Side-chain choices for a minibinder against the McjB C-terminal domain

The problem at this site was how to cover an uneven, largely nonpolar surface using side chains carried on fairly rigid helices. The target, the C-terminal domain-containing microcin J25-processing protein McjB from Sphingomonadaceae, presented hydrophobic strands, a proline-rich loop and helical segments bearing arginines. All structures and binding changes described here were computed from models of the interface, not measured.

Target sequence: MEQPGQSVHARVRDILEVLTLLVTARIIVRRTGVRGVADEVRRVRAANPRPPAEDLDLLVQRFHASRSMIPLAAKCLPDTLAFVRYVARRGHFPHVVFGVVPMPFAAHCWSQSGDRILNDAVGHTRAFAPILVL

Starting sequence of the 66-residue binder: MTAEELFAIFKEYLRTGDEDLREQLKEAALSGEPEMDMIKVQVTKMAMEEGLAWELLAFFDQFLPF

A model of the two together, with the target as the first chain:
Amino acid sequence: MEQPGQSVHARVRDILEVLTLLVTARIIVRRTGVRGVADEVRRVRAANPRPPAEDLDLLVQRFHASRSMIPLAAKCLPDTLAFVRYVARRGHFPHVVFGVVPMPFAAHCWSQSGDRILNDAVGHTRAFAPILVL
Amino acid sequence: MTAEELFAIFKEYLRTGDEDLREQLKEAALSGEPEMDMIKVQVTKMAMEEGLAWELLAFFDQFLPF
Repeated sequence: MEQPGQSVHARVRDILEVLTLLVTARIIVRRTGVRGVADEVRRVRAANPRPPAEDLDLLVQRFHASRSMIPLAAKCLPDTLAFVRYVARRGHFPHVVFGVVPMPFAAHCWSQSGDRILNDAVGHTRAFAPILVL
Repeated sequence: MTAEELFAIFKEYLRTGDEDLREQLKEAALSGEPEMDMIKVQVTKMAMEEGLAWELLAFFDQFLPF
């Protein structure tokens, strides 16, 4: 393996893009709630995607590095939408999952590809039982 | 109260928009009692089986935004 590492540093361009995506996602959530998020996810997938140029794992790392530089409190629905839109612009279309836990009862959402959770606003997403997949 | 009874209240709320039913559902949703938490899990399964998962999530979105 010639080059083991890849940049984990947030780039200014990525930070600005992620900030824009977070702000616009918060507006969508405020105006239209969970149903509007579902509509936006479906709309993003219906677009003609360009072929992916970058590995999904790299995009996950870049998004999270950029997200960590932005002082907005994590909220699972807008953060998930922002992530989904970020990777869709680069040709990846993970599922959006809504899930619940019994004690205490709570609902959350996140993005997933196969068995991999791609964003985890709550830090214990695997405890949630999926009830709806987009 | 049973999960069947709570789910029936939920479906009647969806049909009518009755404010008293809404308050009963909200109180159940916000309850921290372990017995009620187990009932809420069963109601969630019933909603999934009848294709009402979106309606359940939209109900939670009214007062527990995520």

Each candidate was made from the working design, meaning the best design up to that point, and was compared with it. All mutations were in the binder.

The first candidate, L57E, replaced a helix 4 leucine that lay against the target's strand residues F98, I131 and L132. The predicted effect on affinity was detrimental, and the leucine stayed. The variant could not be placed reliably on the target, so it offered no contacts to interpret. A likely cause was the cost of moving a carboxylate out of water and onto a hydrophobic patch.

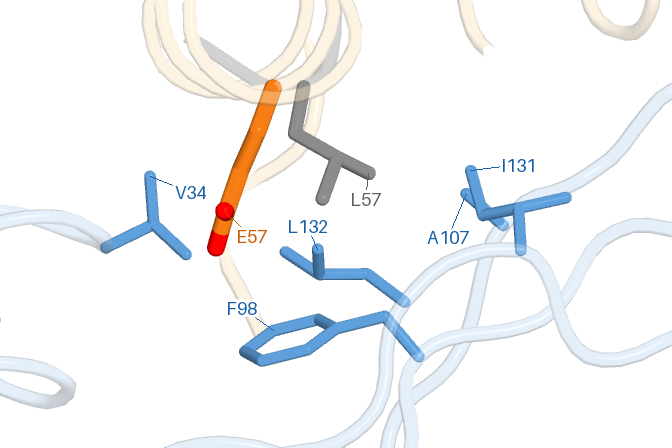
L57E, with the variant laid onto the earlier design's pose, showing the old side chain in gray, the new one in orange and target residues V34, F98, A107, I131 and L132 in blue. The close-ups each come from a single predicted structure, whose polar contacts are dashed; the discussion ignores those that don't recur across predictions.

W54I changed a helix 4 tryptophan that spanned target V34, A38, F98, L132 and L134. It left a binder predicted to be stronger, and became the working design. The isoleucine touched target R35 and L132, while binder A53 reached L132 and binder L57 reached V34. Binder D61 lost its hydrogen bond to the target's V34 backbone. Removing the bulky indole may have let the neighbouring helix residues settle more closely against the target.

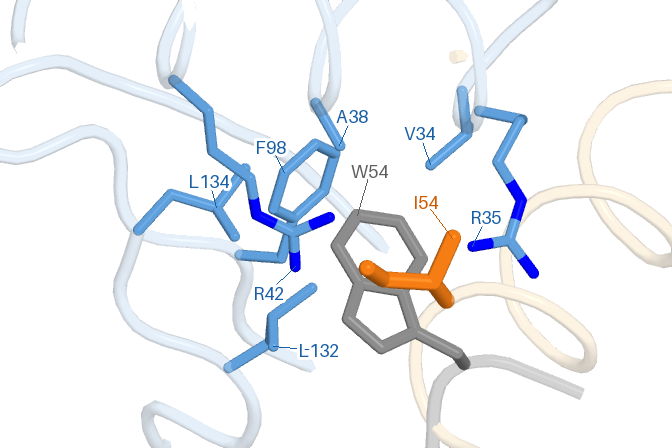
W54I beside target residues V34, R35, A38, F98, L132 and L134.

D61A trimmed a helix 4 aspartate that still rested against target V34. This variant was expected to bind about as tightly as the working design and was not kept. The alanine only grazed V34, and binder L64 picked up target F105. The carboxylate apparently contributed little in this arrangement.

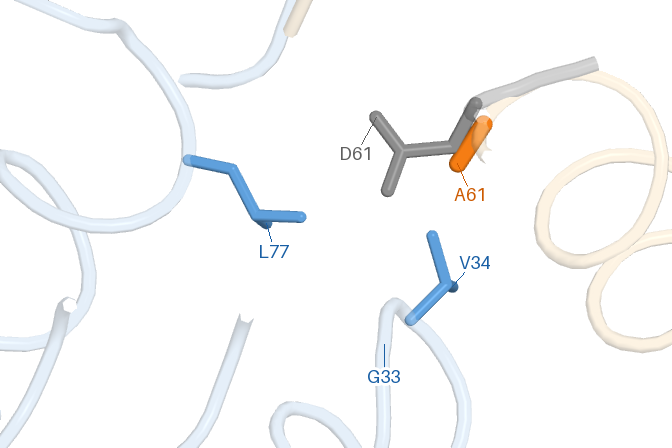
D61A with target residues G33, V34 and L77.

V41Y enlarged a helix 3 valine that touched the target's loop at P102 and F105. With it in place, the modelled binder outbound the working design by a large margin, and the mutation was carried forward. The tyrosine kept both contacts and extended to target V100 and V101, although binder D37 lost touch with target M103. The ring probably filled space between loop and strand that valine was too short to reach.

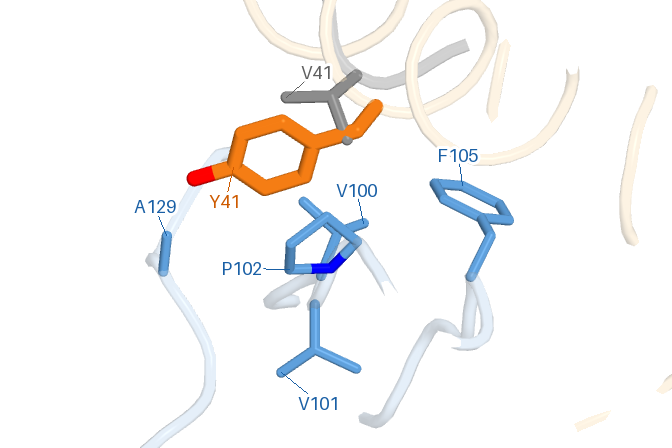
V41Y among target residues V100, V101, P102, F105 and A129.

T44A shortened a threonine one turn along helix 3, in contact with target V100, F105 and I131. The computed effect on affinity was beneficial, so it joined W54I+V41Y in the working design. The alanine retained only V100, but binder Y41 gained target A129, and binder F66 formed a backbone-to-backbone hydrogen bond with target C76. A smaller residue may have given the tyrosine room, or avoided burying a hydroxyl among nonpolar groups.

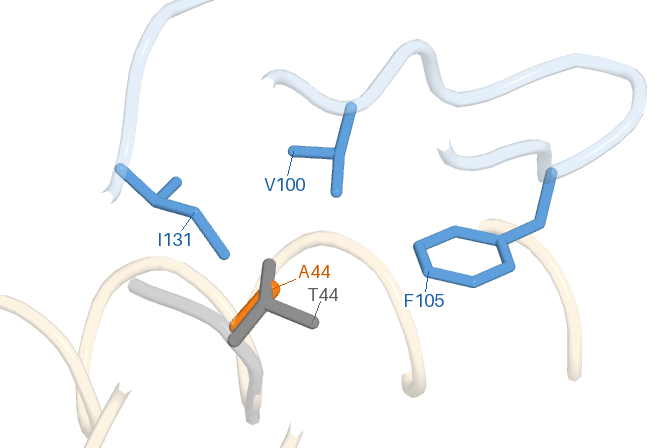
T44A with target residues V100, F105 and I131.

F60P put proline in place of a helix 4 phenylalanine that leaned on target F105. It left the binder weaker in the prediction and was dropped. The proline made no lasting contact with the target. Binder D61 lost target V34 and binder F66 lost its hydrogen bond to C76, though binder L64 gained F105. Proline cannot donate a backbone hydrogen bond, so distortion of the helix may have compounded the loss of the ring.

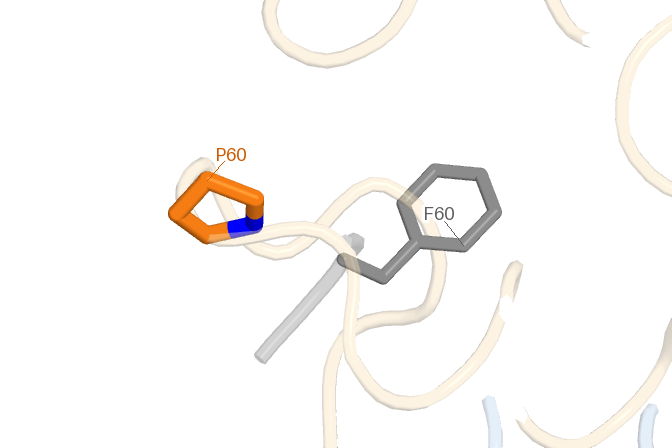
F60P, with the old binder laid onto the new pose and no target residue close enough to be drawn.

D37N neutralized a helix 3 aspartate that touched target P104 and F105 and hydrogen-bonded to the F105 backbone. The variant was predicted to bind about as tightly as the working design, which kept its aspartate. Asparagine preserved both packing contacts but not the hydrogen bond, and the bond from binder F66 to target C76 also disappeared. Neither bond seemed essential.

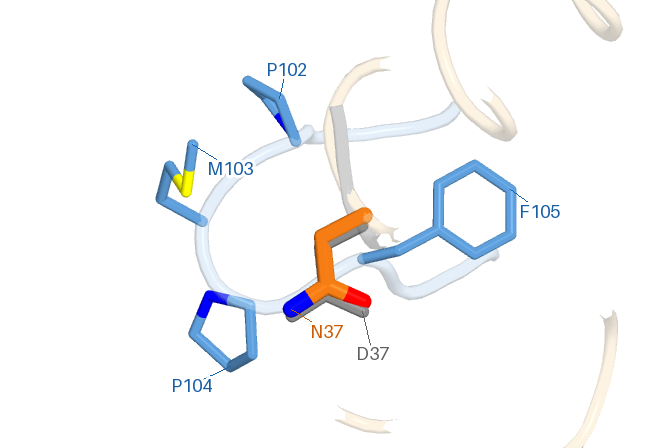
D37N beside target residues P102, M103, P104 and F105.

A58D added a charge at a helix 4 alanine that only brushed target V34 and R35. With this mutation, the modelled binder appeared to match the working design, and it was not adopted. The aspartate met target G33 and V34 and hydrogen-bonded to the V34 backbone. Binder I54 gained V34 as binder D61 and F66 lost it, and the backbone bond from F66 moved from target C76 to L77. These gains and losses may have cancelled.

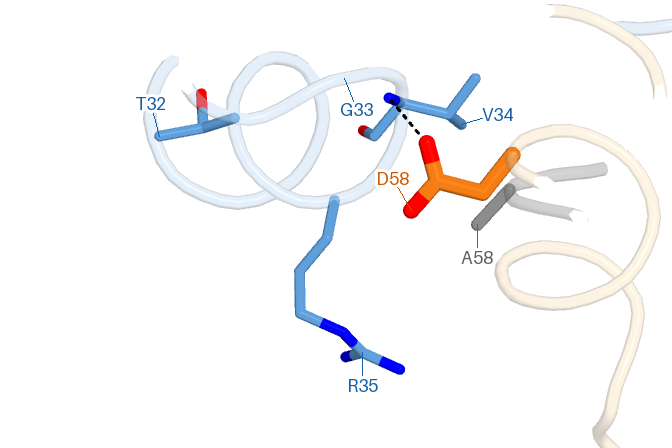
A58D with target residues T32, G33, V34 and R35.

D61A was tried again, now on W54I+V41Y+T44A, where the aspartate still lay against target V34. No effect on affinity was expected from the calculation, and the working design stood. As before, alanine scarcely reached V34 and binder L64 gained target F105. This time binder F66 also lost its bond to target C76. The two backgrounds together suggested that the aspartate was dispensable.

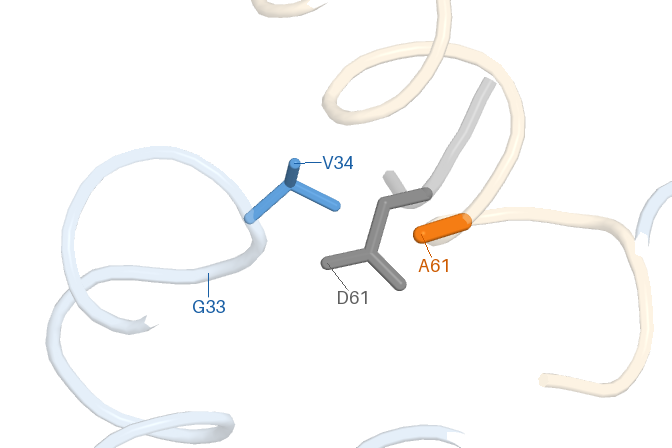
D61A beside target residues G33 and V34.

L57E was also repeated on this background, where the leucine contacted target V34, F98, I131 and L132. It left a binder predicted to be far weaker and was discarded. Here the glutamate could be placed, and it stayed against V34, F98 and I131 while losing L132. Since most contacts survived, the penalty probably came from holding a charge among side chains that could neither solvate it nor pair with it.

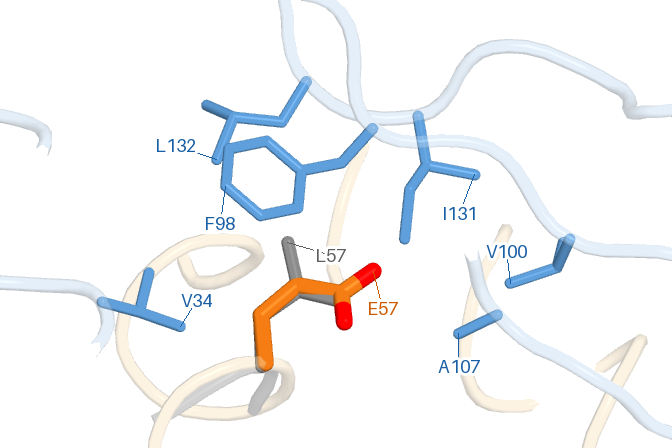
L57E among target residues V34, F98, V100, A107, I131 and L132.

I54T made a smaller, more polar residue of the helix 4 isoleucine that touched target R35 and L132. The variant was computed to bind about as tightly as the working design, so isoleucine remained. Threonine made only glancing contact with target V34 and L132, and binder F66 lost target H108. This fitted the idea that W54I had helped mainly by removing bulk.

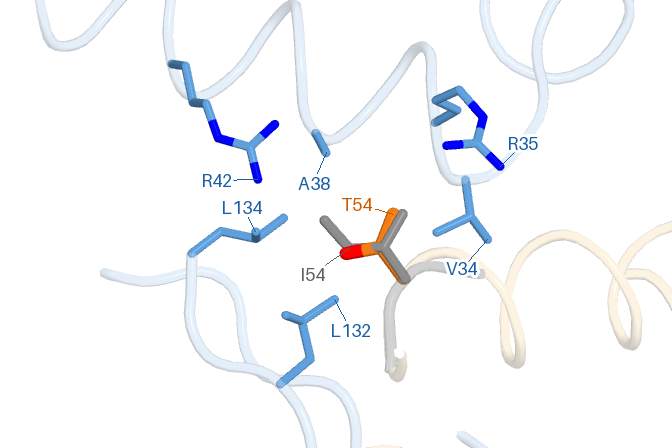
I54T with target residues V34, R35, A38, R42, L132 and L134.

F60Y added a hydroxyl to the helix 4 ring that rested on target F105. With tyrosine there, the binder appeared to equal the working design in predicted affinity, and the mutation was set aside. The ring still met F105, while binder F66 lost its bond to target C76 and its contact with H108. Unlike proline, tyrosine presumably preserved both the helix and the aromatic packing.

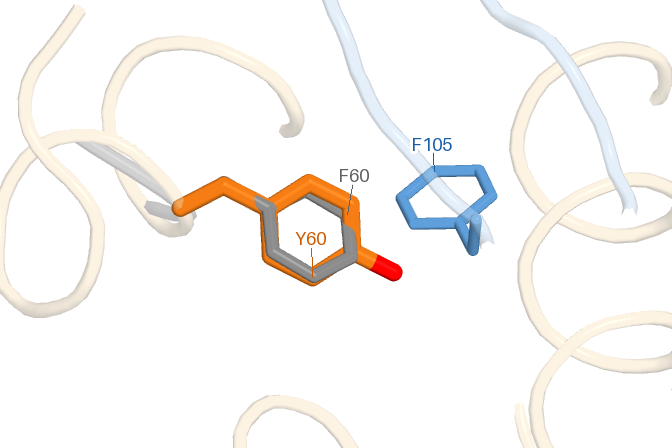
F60Y beside target residue F105.

E55D shortened a helix 4 glutamate at the edge of contact with target R35. The model indicated no effect on affinity, and glutamate was retained. The aspartate did form a salt bridge with R35. Such pairs often yield little at the rim of an interface, where water competes for both charges, and that may have applied here.

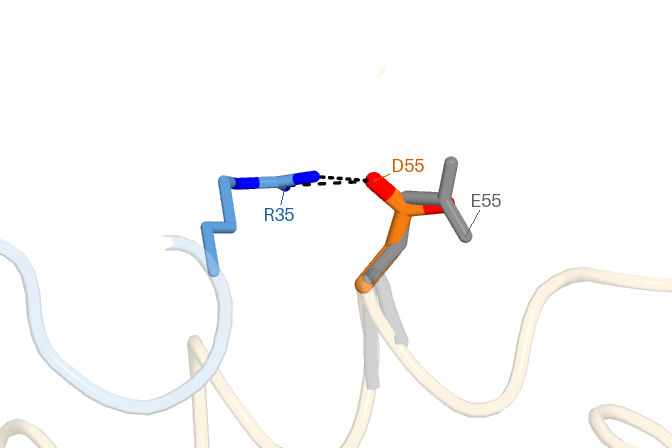
E55D with target residue R35.

M48K replaced a helix 3 methionine lying on target I131. It left an equally good binder by prediction and was not carried forward. Lysine kept the I131 contact and hydrogen-bonded to the backbone of target P130, while binder F66 lost target H108. Its hydrocarbon stem probably stood in for methionine, with the new bond bringing no net gain.

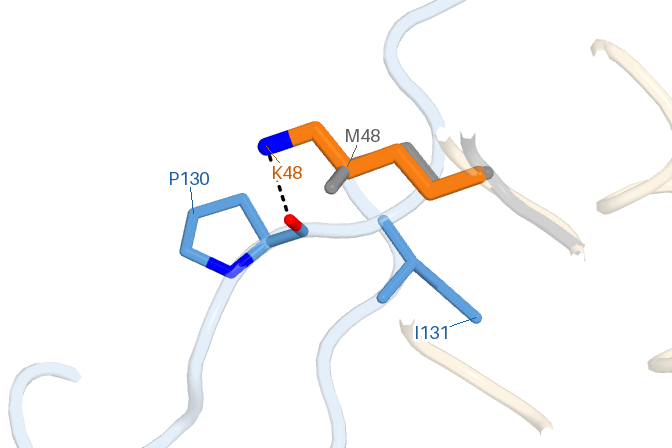
M48K beside target residues P130 and I131.

A53F placed a large ring at a helix 4 alanine that touched target L132. With it in place, the modelled binder fell far short of the working design, and alanine stayed. The phenylalanine reached target F98, V100, I131 and L132, and binder A44 gained F105. However, binder L57 lost I131 and L132, and binder F66 lost its bond to target C76. The ring seemed to crowd the leucine off its patch, disrupting more than it added.

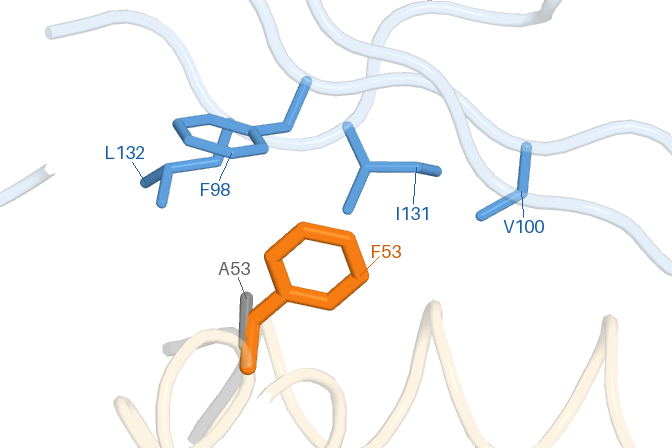
A53F among target residues F98, V100, I131 and L132.

D61H exchanged the helix 4 aspartate next to target V34 for histidine. The predicted effect on affinity was favorable, and the mutation entered the working design. Histidine touched both V34 and L77 of the target, and binder L64 gained F105. Binder F66 gave up V34, L77 and its bond to C76. Because D61A had produced the same L64 contact without benefit, the ring's reach to L77 was the likelier explanation.

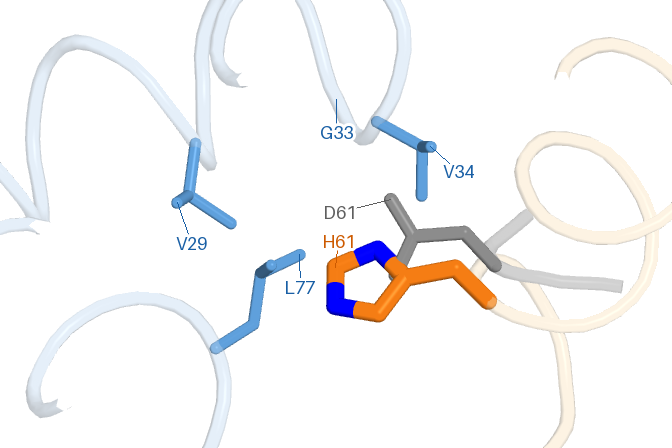
D61H with target residues V29, G33, V34 and L77.

D37V put a branched nonpolar residue at the helix 3 aspartate that contacted target P104 and F105 and bonded to the F105 backbone. The computed effect on affinity was detrimental, so it was not kept. Valine touched target P102, M103 and F105, without P104 or the hydrogen bond. Binder F60 gained target A107, binder F66 gained L77 and C109, and binder L64 lost F105. Asparagine had shed the same hydrogen bond harmlessly on an earlier background, so the altered fit against the loop may have mattered more.

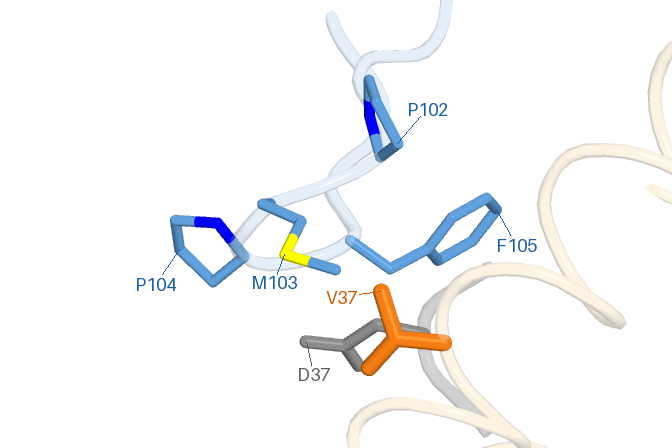
D37V beside target residues P102, M103, P104 and F105.

The best design overall was V41Y+T44A+W54I+D61H. It had a confidently modelled interface and was predicted to bind far better than the start.

Final binder sequence: MTAEELFAIFKEYLRTGDEDLREQLKEAALSGEPEMDMIKYQVAKMAMEEGLAIELLAFFHQFLPF

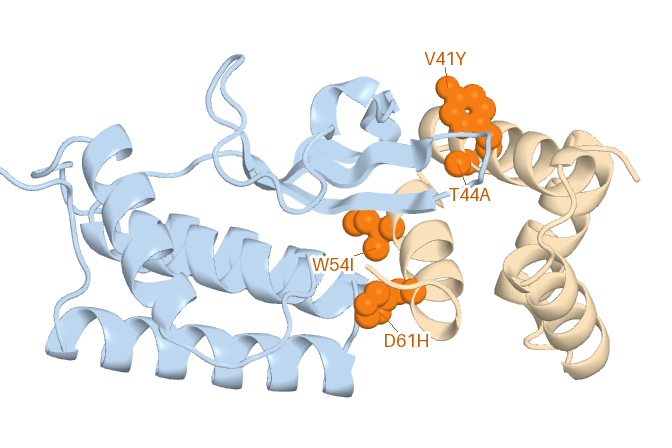
The whole final complex, with the target in pale blue, the binder in pale orange and the side chains that differ from the start as orange spheres.

The predictions favored a hydrophobic interface carried by binder helices 3 and 4. Binder position 57 called for a nonpolar side chain, here leucine, over target V34, F98, I131 and L132. Position 41 did much better with tyrosine spanning the target's strand and loop, and position 60 accepted either phenylalanine or tyrosine against target F105. Around these, the models preferred modest size, with alanine at binder positions 44 and 53 and isoleucine or threonine at 54. Histidine was the best residue tried at 61, facing target V34 and L77, and aspartate or asparagine suited 37, beside the loop.

Binder positions 48, 55 and 58 tolerated the charged residues tried, but their added hydrogen bonds and salt bridge brought no predicted gain. The choices that the predictions argued against were a negative charge at 57, a bulky aromatic at 53 or 54, proline at 60 and valine at 37.